The target was the transcriptional regulator SlyA from Micrococcaceae.

Target sequence: MNTAPDTVTAPAAASTPNPGDLAWHMGMILRGHQSRFAEAVAGIPCGVRGFQLLSTVVHHDPANQQALGGHLGIDRTVLTYLIDDLVQANLVERIPAPSDRRARKIIATAQGLETLKRLEGKVAQAEQELLAQLDESESRQLQELLAKLSLTVRNLQPGTNPCDAVEQLG

Starting minibinder: MTREEIERRLKREDLLAEINLAQAMLQALPPGKPNEEQAEEAVRRAEELVAQADEEFRPVLEGRLREMREELEEIRQ

In silico complex, binder last:
Amino acid sequence: MNTAPDTVTAPAAASTPNPGDLAWHMGMILRGHQSRFAEAVAGIPCGVRGFQLLSTVVHHDPANQQALGGHLGIDRTVLTYLIDDLVQANLVERIPAPSDRRARKIIATAQGLETLKRLEGKVAQAEQELLAQLDESESRQLQELLAKLSLTVRNLQPGTNPCDAVEQLG
Amino acid sequence: MTREEIERRLKREDLLAEINLAQAMLQALPPGKPNEEQAEEAVRRAEELVAQADEEFRPVLEGRLREMREELEEIRQ
Repeated sequence: MNTAPDTVTAPAAASTPNPGDLAWHMGMILRGHQSRFAEAVAGIPCGVRGFQLLSTVVHHDPANQQALGGHLGIDRTVLTYLIDDLVQANLVERIPAPSDRRARKIIATAQGLETLKRLEGKVAQAEQELLAQLDESESRQLQELLAKLSLTVRNLQPGTNPCDAVEQLG
Repeated sequence: MTREEIERRLKREDLLAEINLAQAMLQALPPGKPNEEQAEEAVRRAEELVAQADEEFRPVLEGRLREMREELEEIRQ
């Protein structure tokens, strides 16, 4: 019927990827990562956006609130809302900016640092689970190849959002 | 803006980003039956996203879903 007479199906299926398969696979993997990431950071106010704000404050140390907004790519209204939520949760606080007393700088509290570390651990675990079908060598190789491809995309069209590149070609 | 209005705006932005990804994946598929199952999944994803939209925003996503259904029919041919 469909499988017994044709024992060579696997070699033929593996030898010639269909056009569009790369985009489809990357899209499915991205959706899976986004879902697992959101679950991993759900315990922080504003979820993914709250995590991104806290991570940016700790790892990039923006000079003031305007710079923080620039890193996050969000307007002032949304930024203020996110900051207020994280301040109310005692994860960040506002201080006067060292270079301009009229500006505010956002810094992490001790609780914020501890929370970020815990959430980063959960994200790392979620990523390991996403890659669970691969052995260690395969997982390392995949991540290296994706990094190489990501750099190539950035160099061809600096500033291009990878998700937007397909629309620009159409 | 109130907290509720901001949260609604952020949800709408998330839904747009997700349906844009689904449509991009669909548009990358060549015409023909080998891709029909993938195209159908992309349309089902869009349907799920439309269902999450608030009443005022839903027509925006429904327009996108109609485009995707037309693209699916082209693949089926």

All structures and changes in binding described here were computed, not measured.

R9Q, L10S and L29W together were predicted to weaken binding severely. In the starting design's first helix, Arg9 formed a salt bridge with the target's Asp75, and Leu10 lay against its Arg49 and Val78. Leu29, in the following loop, only grazed the target's Trp24. The variant could not be placed reliably on the target, so its contacts were unknown. Lost charge, lost hydrophobic surface or added bulk could each have contributed. The starting design remained the template, the best design so far and the basis for further swaps.

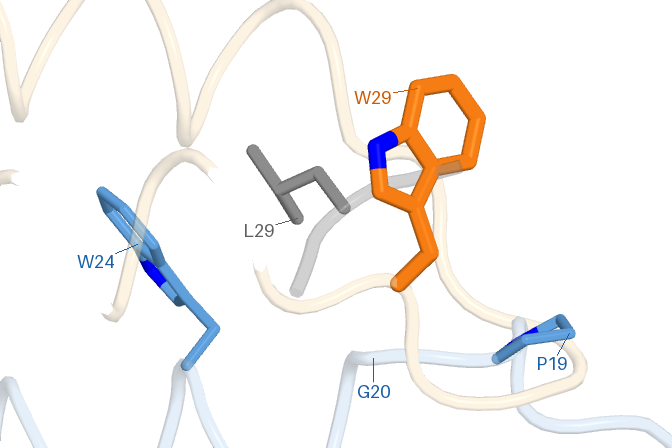
L29W near the target's Pro19, Gly20 and Trp24, with the variant laid onto the earlier design's pose (old side chain gray, new one orange, target residues blue). These views use one predicted model apiece and draw its polar contacts as dashes; the description keeps to bonds found in a majority of the models.

Pairing R9M with Q38R was predicted to strengthen binding. Met9 gave up the salt bridge to the target's Asp75 and only brushed its Val78. In the binder's second helix, Gln38 had rested against the target's Trp24; Arg38 kept that contact and added a salt bridge to Asp21. Arginine suits such a site, since its long stem can lie along an aromatic ring while its charged tip reaches an acid. The binder's Leu21 also gained contact with the target's Arg31. The new salt bridge was a plausible source of the gain, though this pair could not separate the swaps. Both entered the template.

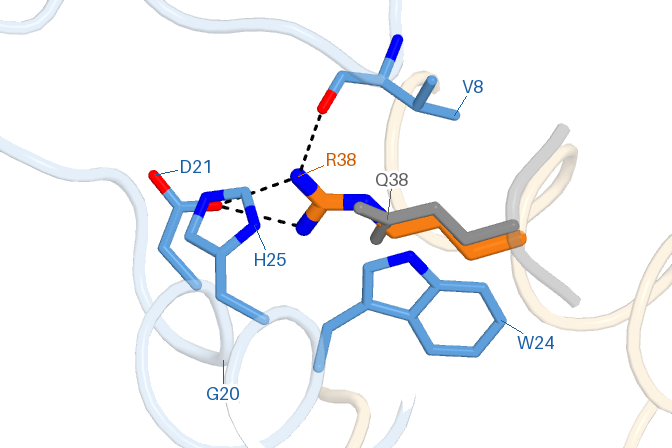
Q38R with the target's Gly20, Asp21, Trp24 and His25.

R64K was predicted to leave binding essentially unchanged. Neither arginine nor lysine at this position in the third helix made lasting contact with the target, and the positive charge was conserved. The swap was not kept.

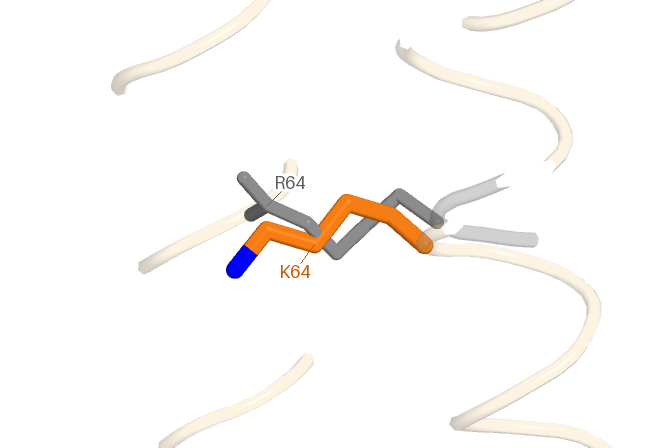
R64K, with no target residue close enough to be drawn.

The combination of R45H and R64K was predicted to be tolerated, with no clear gain. The binder's Arg45, in the second helix, lay against the target's Arg31, bringing positive charges together. His45 kept the contact without that likely repulsion, and the binder's Pro34 picked up the target's Asn18. Lys64 again stayed clear of the interface. The template did not change.

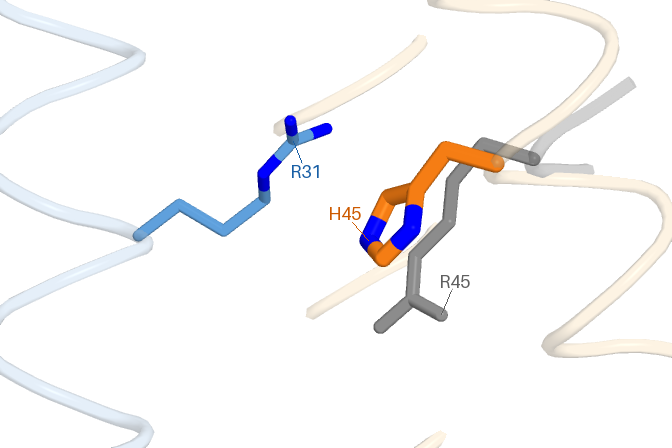
R45H beside the target's Arg31.

L29E was predicted to destabilize the complex. In the template, the loop residue Leu29 sat against the target's Trp24, whereas Glu29 made no persistent contact. The binder's Leu21 also lost the target's Arg31, and its Ala42 lost Trp24. A carboxylate is a poor replacement for leucine against an indole face, and its preference for water probably loosened the surrounding packing. Leu29 was retained.

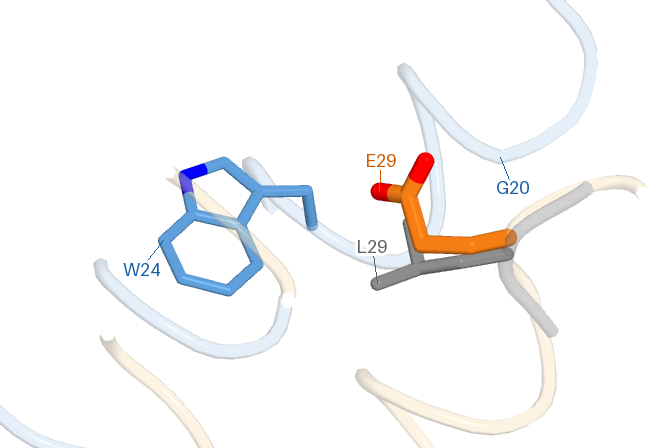
L29E near the target's Gly20 and Trp24.

A variant carrying R38Q and R64K was predicted to bind more weakly. Gln38 still touched the target's Trp24 but could not form the salt bridge with Asp21. The binder's Leu21 lost the target's Arg31, while its Leu10 gained Tyr81. Because R64K, away from the interface, had been neutral alone, the loss pointed to position 38 and supported the value of its positive charge. Arg38 stayed.

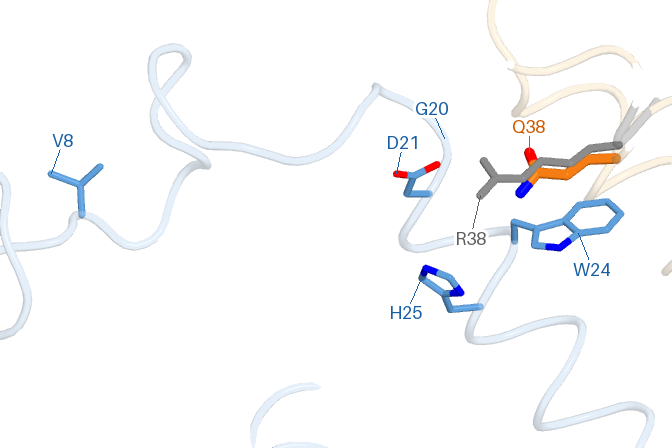
R38Q with the target's Gly20, Asp21, Trp24 and His25.

On its own, R45H was predicted to make little difference to binding. Histidine again preserved the contact with the target's Arg31 while removing the neighboring positive charge. That repulsion apparently cost little, perhaps because the binder's Glu41 was also paired with Arg31. The template kept Arg45.

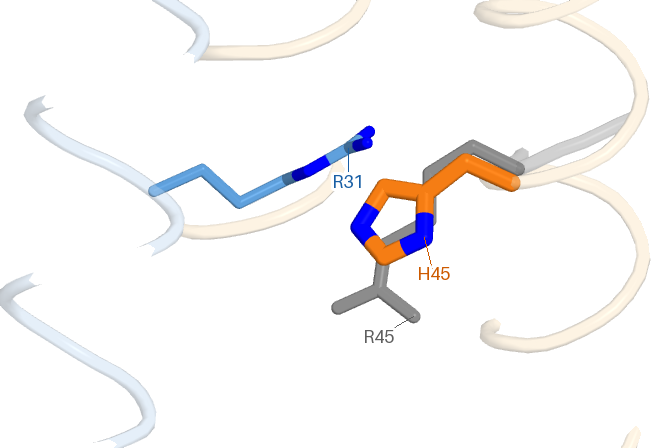
R45H next to the target's Arg31.

R3A with L10A was predicted to diminish binding sharply. Near the start of the first helix, Arg3 had lain against the target's Tyr81 and formed a salt bridge with Asp85, while Leu10 had leaned on its Arg49. Ala3 hardly reached Tyr81, Ala10 lost hold of the target, and the binder settled in a different position. These long side chains probably helped anchor the helix, although their separate contributions were unresolved. Neither swap was adopted.

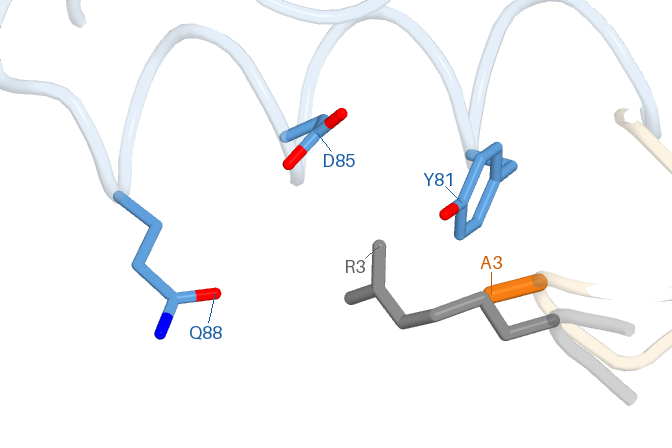
R3A with the target's Tyr81, Asp85 and Gln88.

For E70A, the prediction was no appreciable change in binding. Position 70 in the third helix did not engage the target as either glutamate or alanine, and its charge seemed dispensable. The template was left as it was.

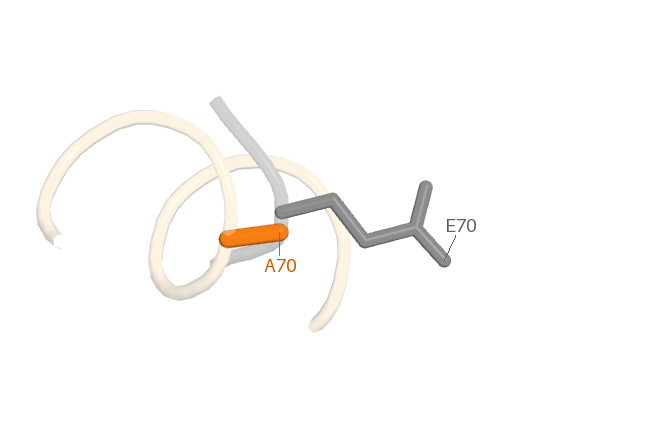
E70A, with no target residue near enough to be drawn.

Introducing L10Y, P30M and A42Y was predicted to be highly damaging. In the template, Leu10 met the target's Arg49, the loop residue Pro30 met its Pro19, and Ala42 in the second helix met its Trp24. No dependable model of the complex emerged. The tyrosines may have crowded sites suited to smaller residues, and losing proline may have relaxed the loop, but no single cause could be assigned. The variant was dropped.

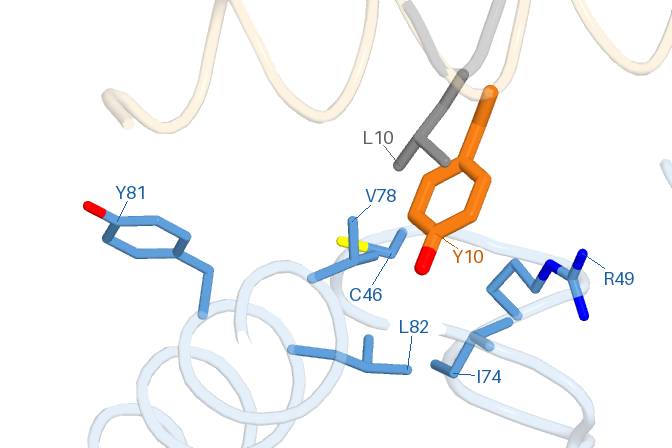
L10Y among the target's Arg49, Ile74, Val78, Tyr81 and Leu82.

I6W, R38W and E41I were together predicted to destabilize the complex greatly. Ile6 in the first helix had rested on the target's Tyr81. In the second helix, Arg38 and Glu41 had both touched the target's Trp24 while forming salt bridges with Asp21 and Arg31, respectively. The variant's position on the target was too uncertain to read contacts from. Its hydrophobic replacements could form neither salt bridge, and the tryptophans may also have been too bulky. None was carried forward.

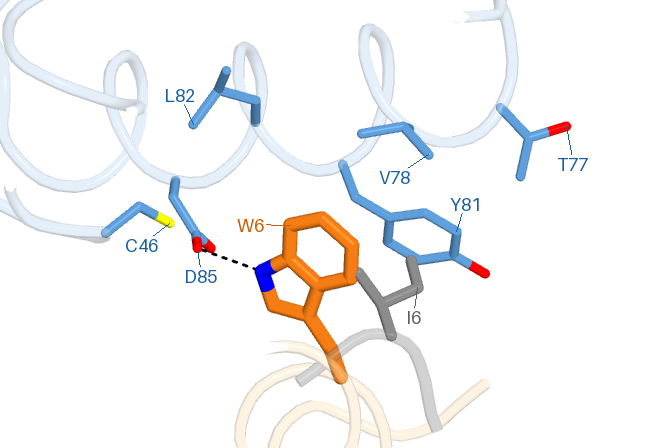
I6W among the target's Thr77, Val78, Tyr81, Leu82 and Asp85.

With R3A, L21Y and E37S, the design was predicted to bind far more weakly. Ala3 still touched the target's Tyr81 but lost the salt bridge to Asp85. In the first helix, Leu21 had contacted the target's Leu30 and Arg31; Tyr21 traded Leu30 for Leu169 and hydrogen-bonded to the backbone of Gly27. Position 37, in the second helix, was off the interface before and after.

Elsewhere, the binder's Glu7 and Leu10 gained the target's Tyr81, and its Glu18 paired with Arg31. However, the binder's Met25 lost the target's Met28, Glu41 lost its salt bridge to Arg31, and Ala42 lost Trp24. The new contacts apparently did not make up for those displaced, and the template stood.

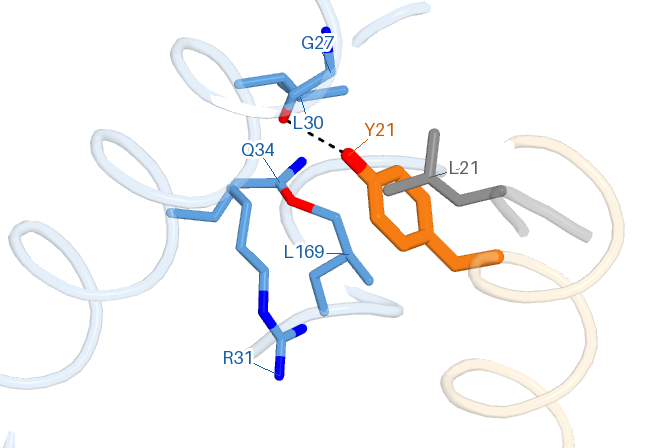
L21Y with the target's Gly27, Leu30, Arg31, Gln34 and Leu169.

The single swap R12A was predicted to boost binding. Neither residue at this first-helix position made sustained contact with the target, so direct contacts did not explain the gain. Elsewhere, the binder's Glu7 and Leu10 came against the target's Tyr81, and its Pro34 reached Asn18. Alanine favors helices, and it may have helped this one seat better. Ala12 joined the template.

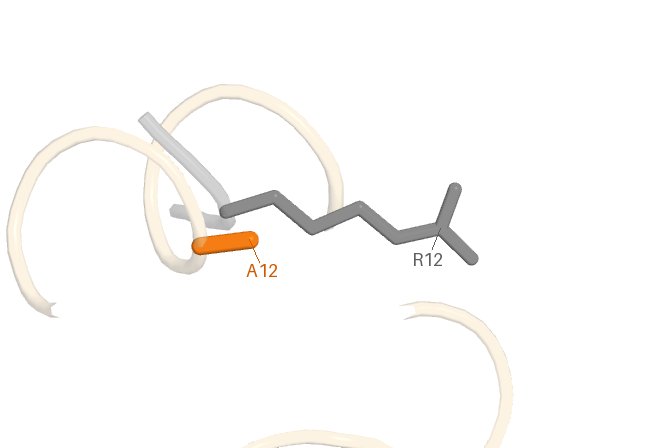
R12A, with no target residue within drawing distance.

R3A, E7D and L21N, all in the first helix, were predicted to weaken binding drastically. Ala3 lost the salt bridge to the target's Asp85 and scarcely met Tyr81. Glu7 had both touched and hydrogen-bonded to Tyr81, but the shorter Asp7 did neither. Polar Asn21 only skimmed the target's Gly27, Leu30 and Arg31, where leucine had sat firmly against the latter two. The binder's Leu10 also lost the target's Arg49 and Val78, and its Asp14 lost a salt bridge to Arg49. The helix appeared to have loosened along its length, and the swaps were discarded.

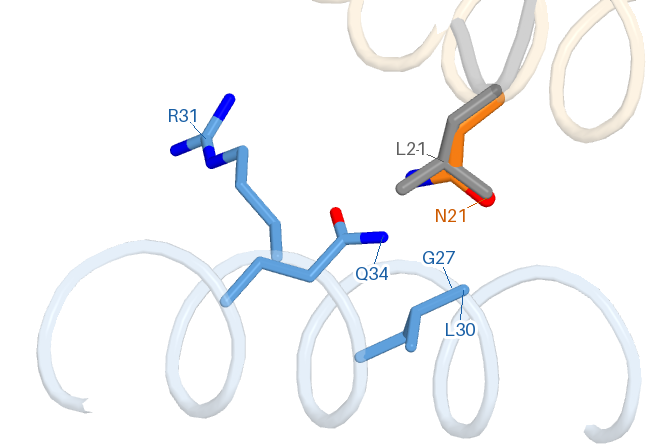
L21N with the target's Gly27, Leu30, Arg31 and Gln34.

M25Q combined with K33R was predicted to diminish binding. Met25, late in the first helix, had nestled against the target's Trp24, Gly27 and Met28. Gln25 added a hydrogen bond to the Trp24 backbone but lost Met28. Position 33, in the second helix, did not engage the target with either side chain. The binder's Pro34 also lost the target's Asn18, and its Asn35 lost a hydrogen bond to the Pro19 backbone. An amide probably suited this nonpolar patch less well than methionine, although a role for K33R could not be excluded. The template was unchanged.

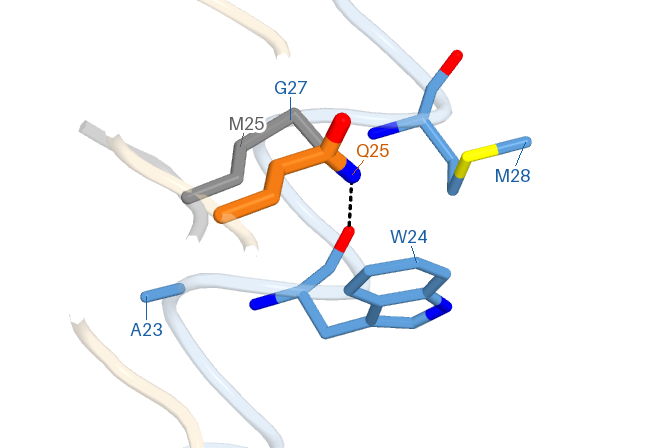
M25Q with the target's Ala23, Trp24, Gly27 and Met28.

P34Y, E37P and F57Y together were predicted to stabilize the complex. Early in the second helix, Pro34 had touched only the target's Asn18. Tyr34 kept that contact and extended to Asp21, lying against it and forming a hydrogen bond. Tyrosine offers both a broad ring and a hydroxyl, a good match for this polar loop and neighboring acid. Position 37 and the third helix's position 57 stayed off the interface. Tyr34 was thus the likeliest contributor, though it was not tested alone. All three swaps entered the template.

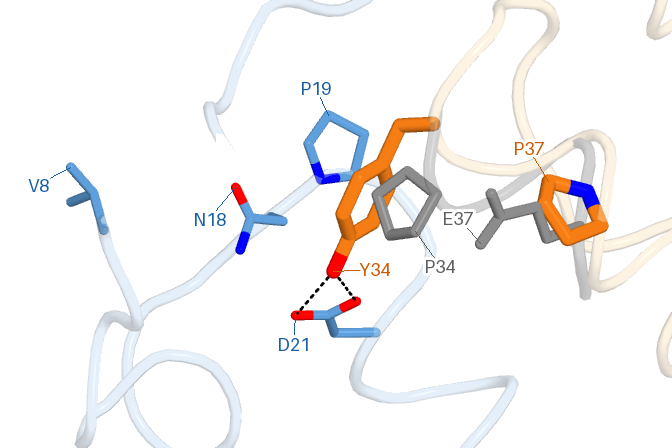
P34Y and E37P near the target's Asn18, Pro19 and Asp21.

K33R with Y34M was predicted to weaken binding. Arg33 again made no lasting contact, and Met34 lost tyrosine's hold on the target's Asn18 and Asp21. The binder's Asn35 lost its hydrogen bond to the target's Pro19 backbone, and Arg38 no longer lay against Asp21, although Arg45 gained contact with Arg31. This fitted a role for tyrosine in organizing the local contacts, with the caveat that K33R had never been isolated. Tyr34 and Lys33 stayed.

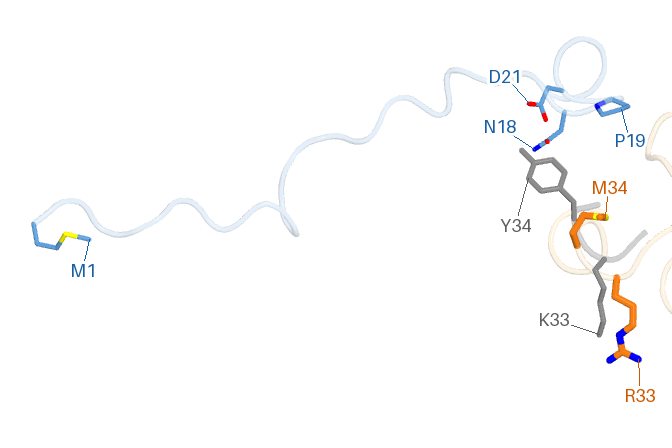
Y34M and K33R near the target's Asn18, Pro19 and Asp21.

R38Q paired with R45W was predicted to be very damaging. Gln38 kept the target's Trp24 but lost Asp21, salt bridge included. The binder's Tyr34 lost Asp21 as well, and Asn35 lost its hydrogen bond to the target's Pro19. Trp45 replaced a repelling charge with a ring against the target's Arg31, and the binder's Ala42 regained Trp24. The breakdown around Asp21 echoed the earlier R38Q result, though tryptophan's bulk may have added to the loss. Neither swap was kept.

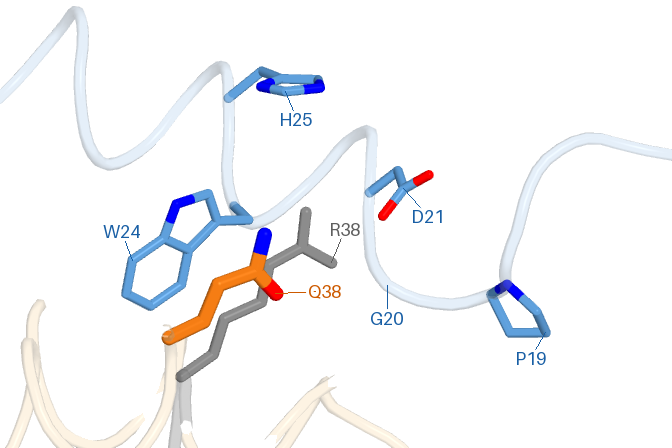
R38Q with the target's Pro19, Gly20, Asp21, Trp24 and His25.

The best design overall carried R9M, R12A, P34Y, E37P, Q38R and F57Y. It was predicted to bind far more tightly than the starting design, with a confidently modelled interface.

Final sequence: MTREEIERMLKAEDLLAEINLAQAMLQALPPGKYNEPRAEEAVRRAEELVAQADEEYRPVLEGRLREMREELEEIRQ

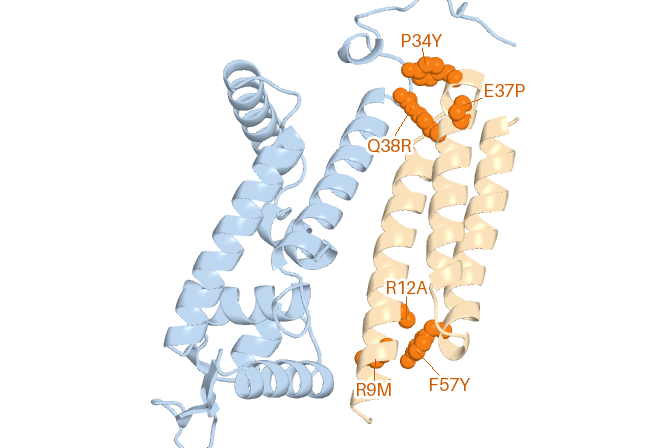
The whole final complex, with the target pale blue, the binder pale orange and the side chains that differ from the start as orange spheres.

The predictions favored a binder that surrounded the target's Trp24 with nonpolar surface and met the nearby charges with complementary groups. At the target's Asp21, this meant a long positive side chain at binder position 38 and probably a hydrogen-bonding aromatic at 34, with Pro30 and Asn35 holding the target's Pro19. The binder's Leu21, Met25 and Leu29 covered the patch from Trp24 to Arg31, and its Glu41 paired with Arg31. At the other end of the first helix, the binder's Arg3, Ile6, Glu7 and Leu10 gathered around the target's Tyr81. Arg3 also reached the target's Asp85, while the binder's Glu13 and Asp14 paired with Arg49. Alanine was favored over arginine at binder position 12, whereas R45H, R64K and E70A made little difference.

The clearest things to avoid were an acid at binder position 29 and loss of the positive charge at 38. The predictions also disfavored variants that shortened Arg3, replaced Leu10 or Leu21, made position 25 polar, or added several bulky aromatics at the interface, though those swaps were only ever seen in combination.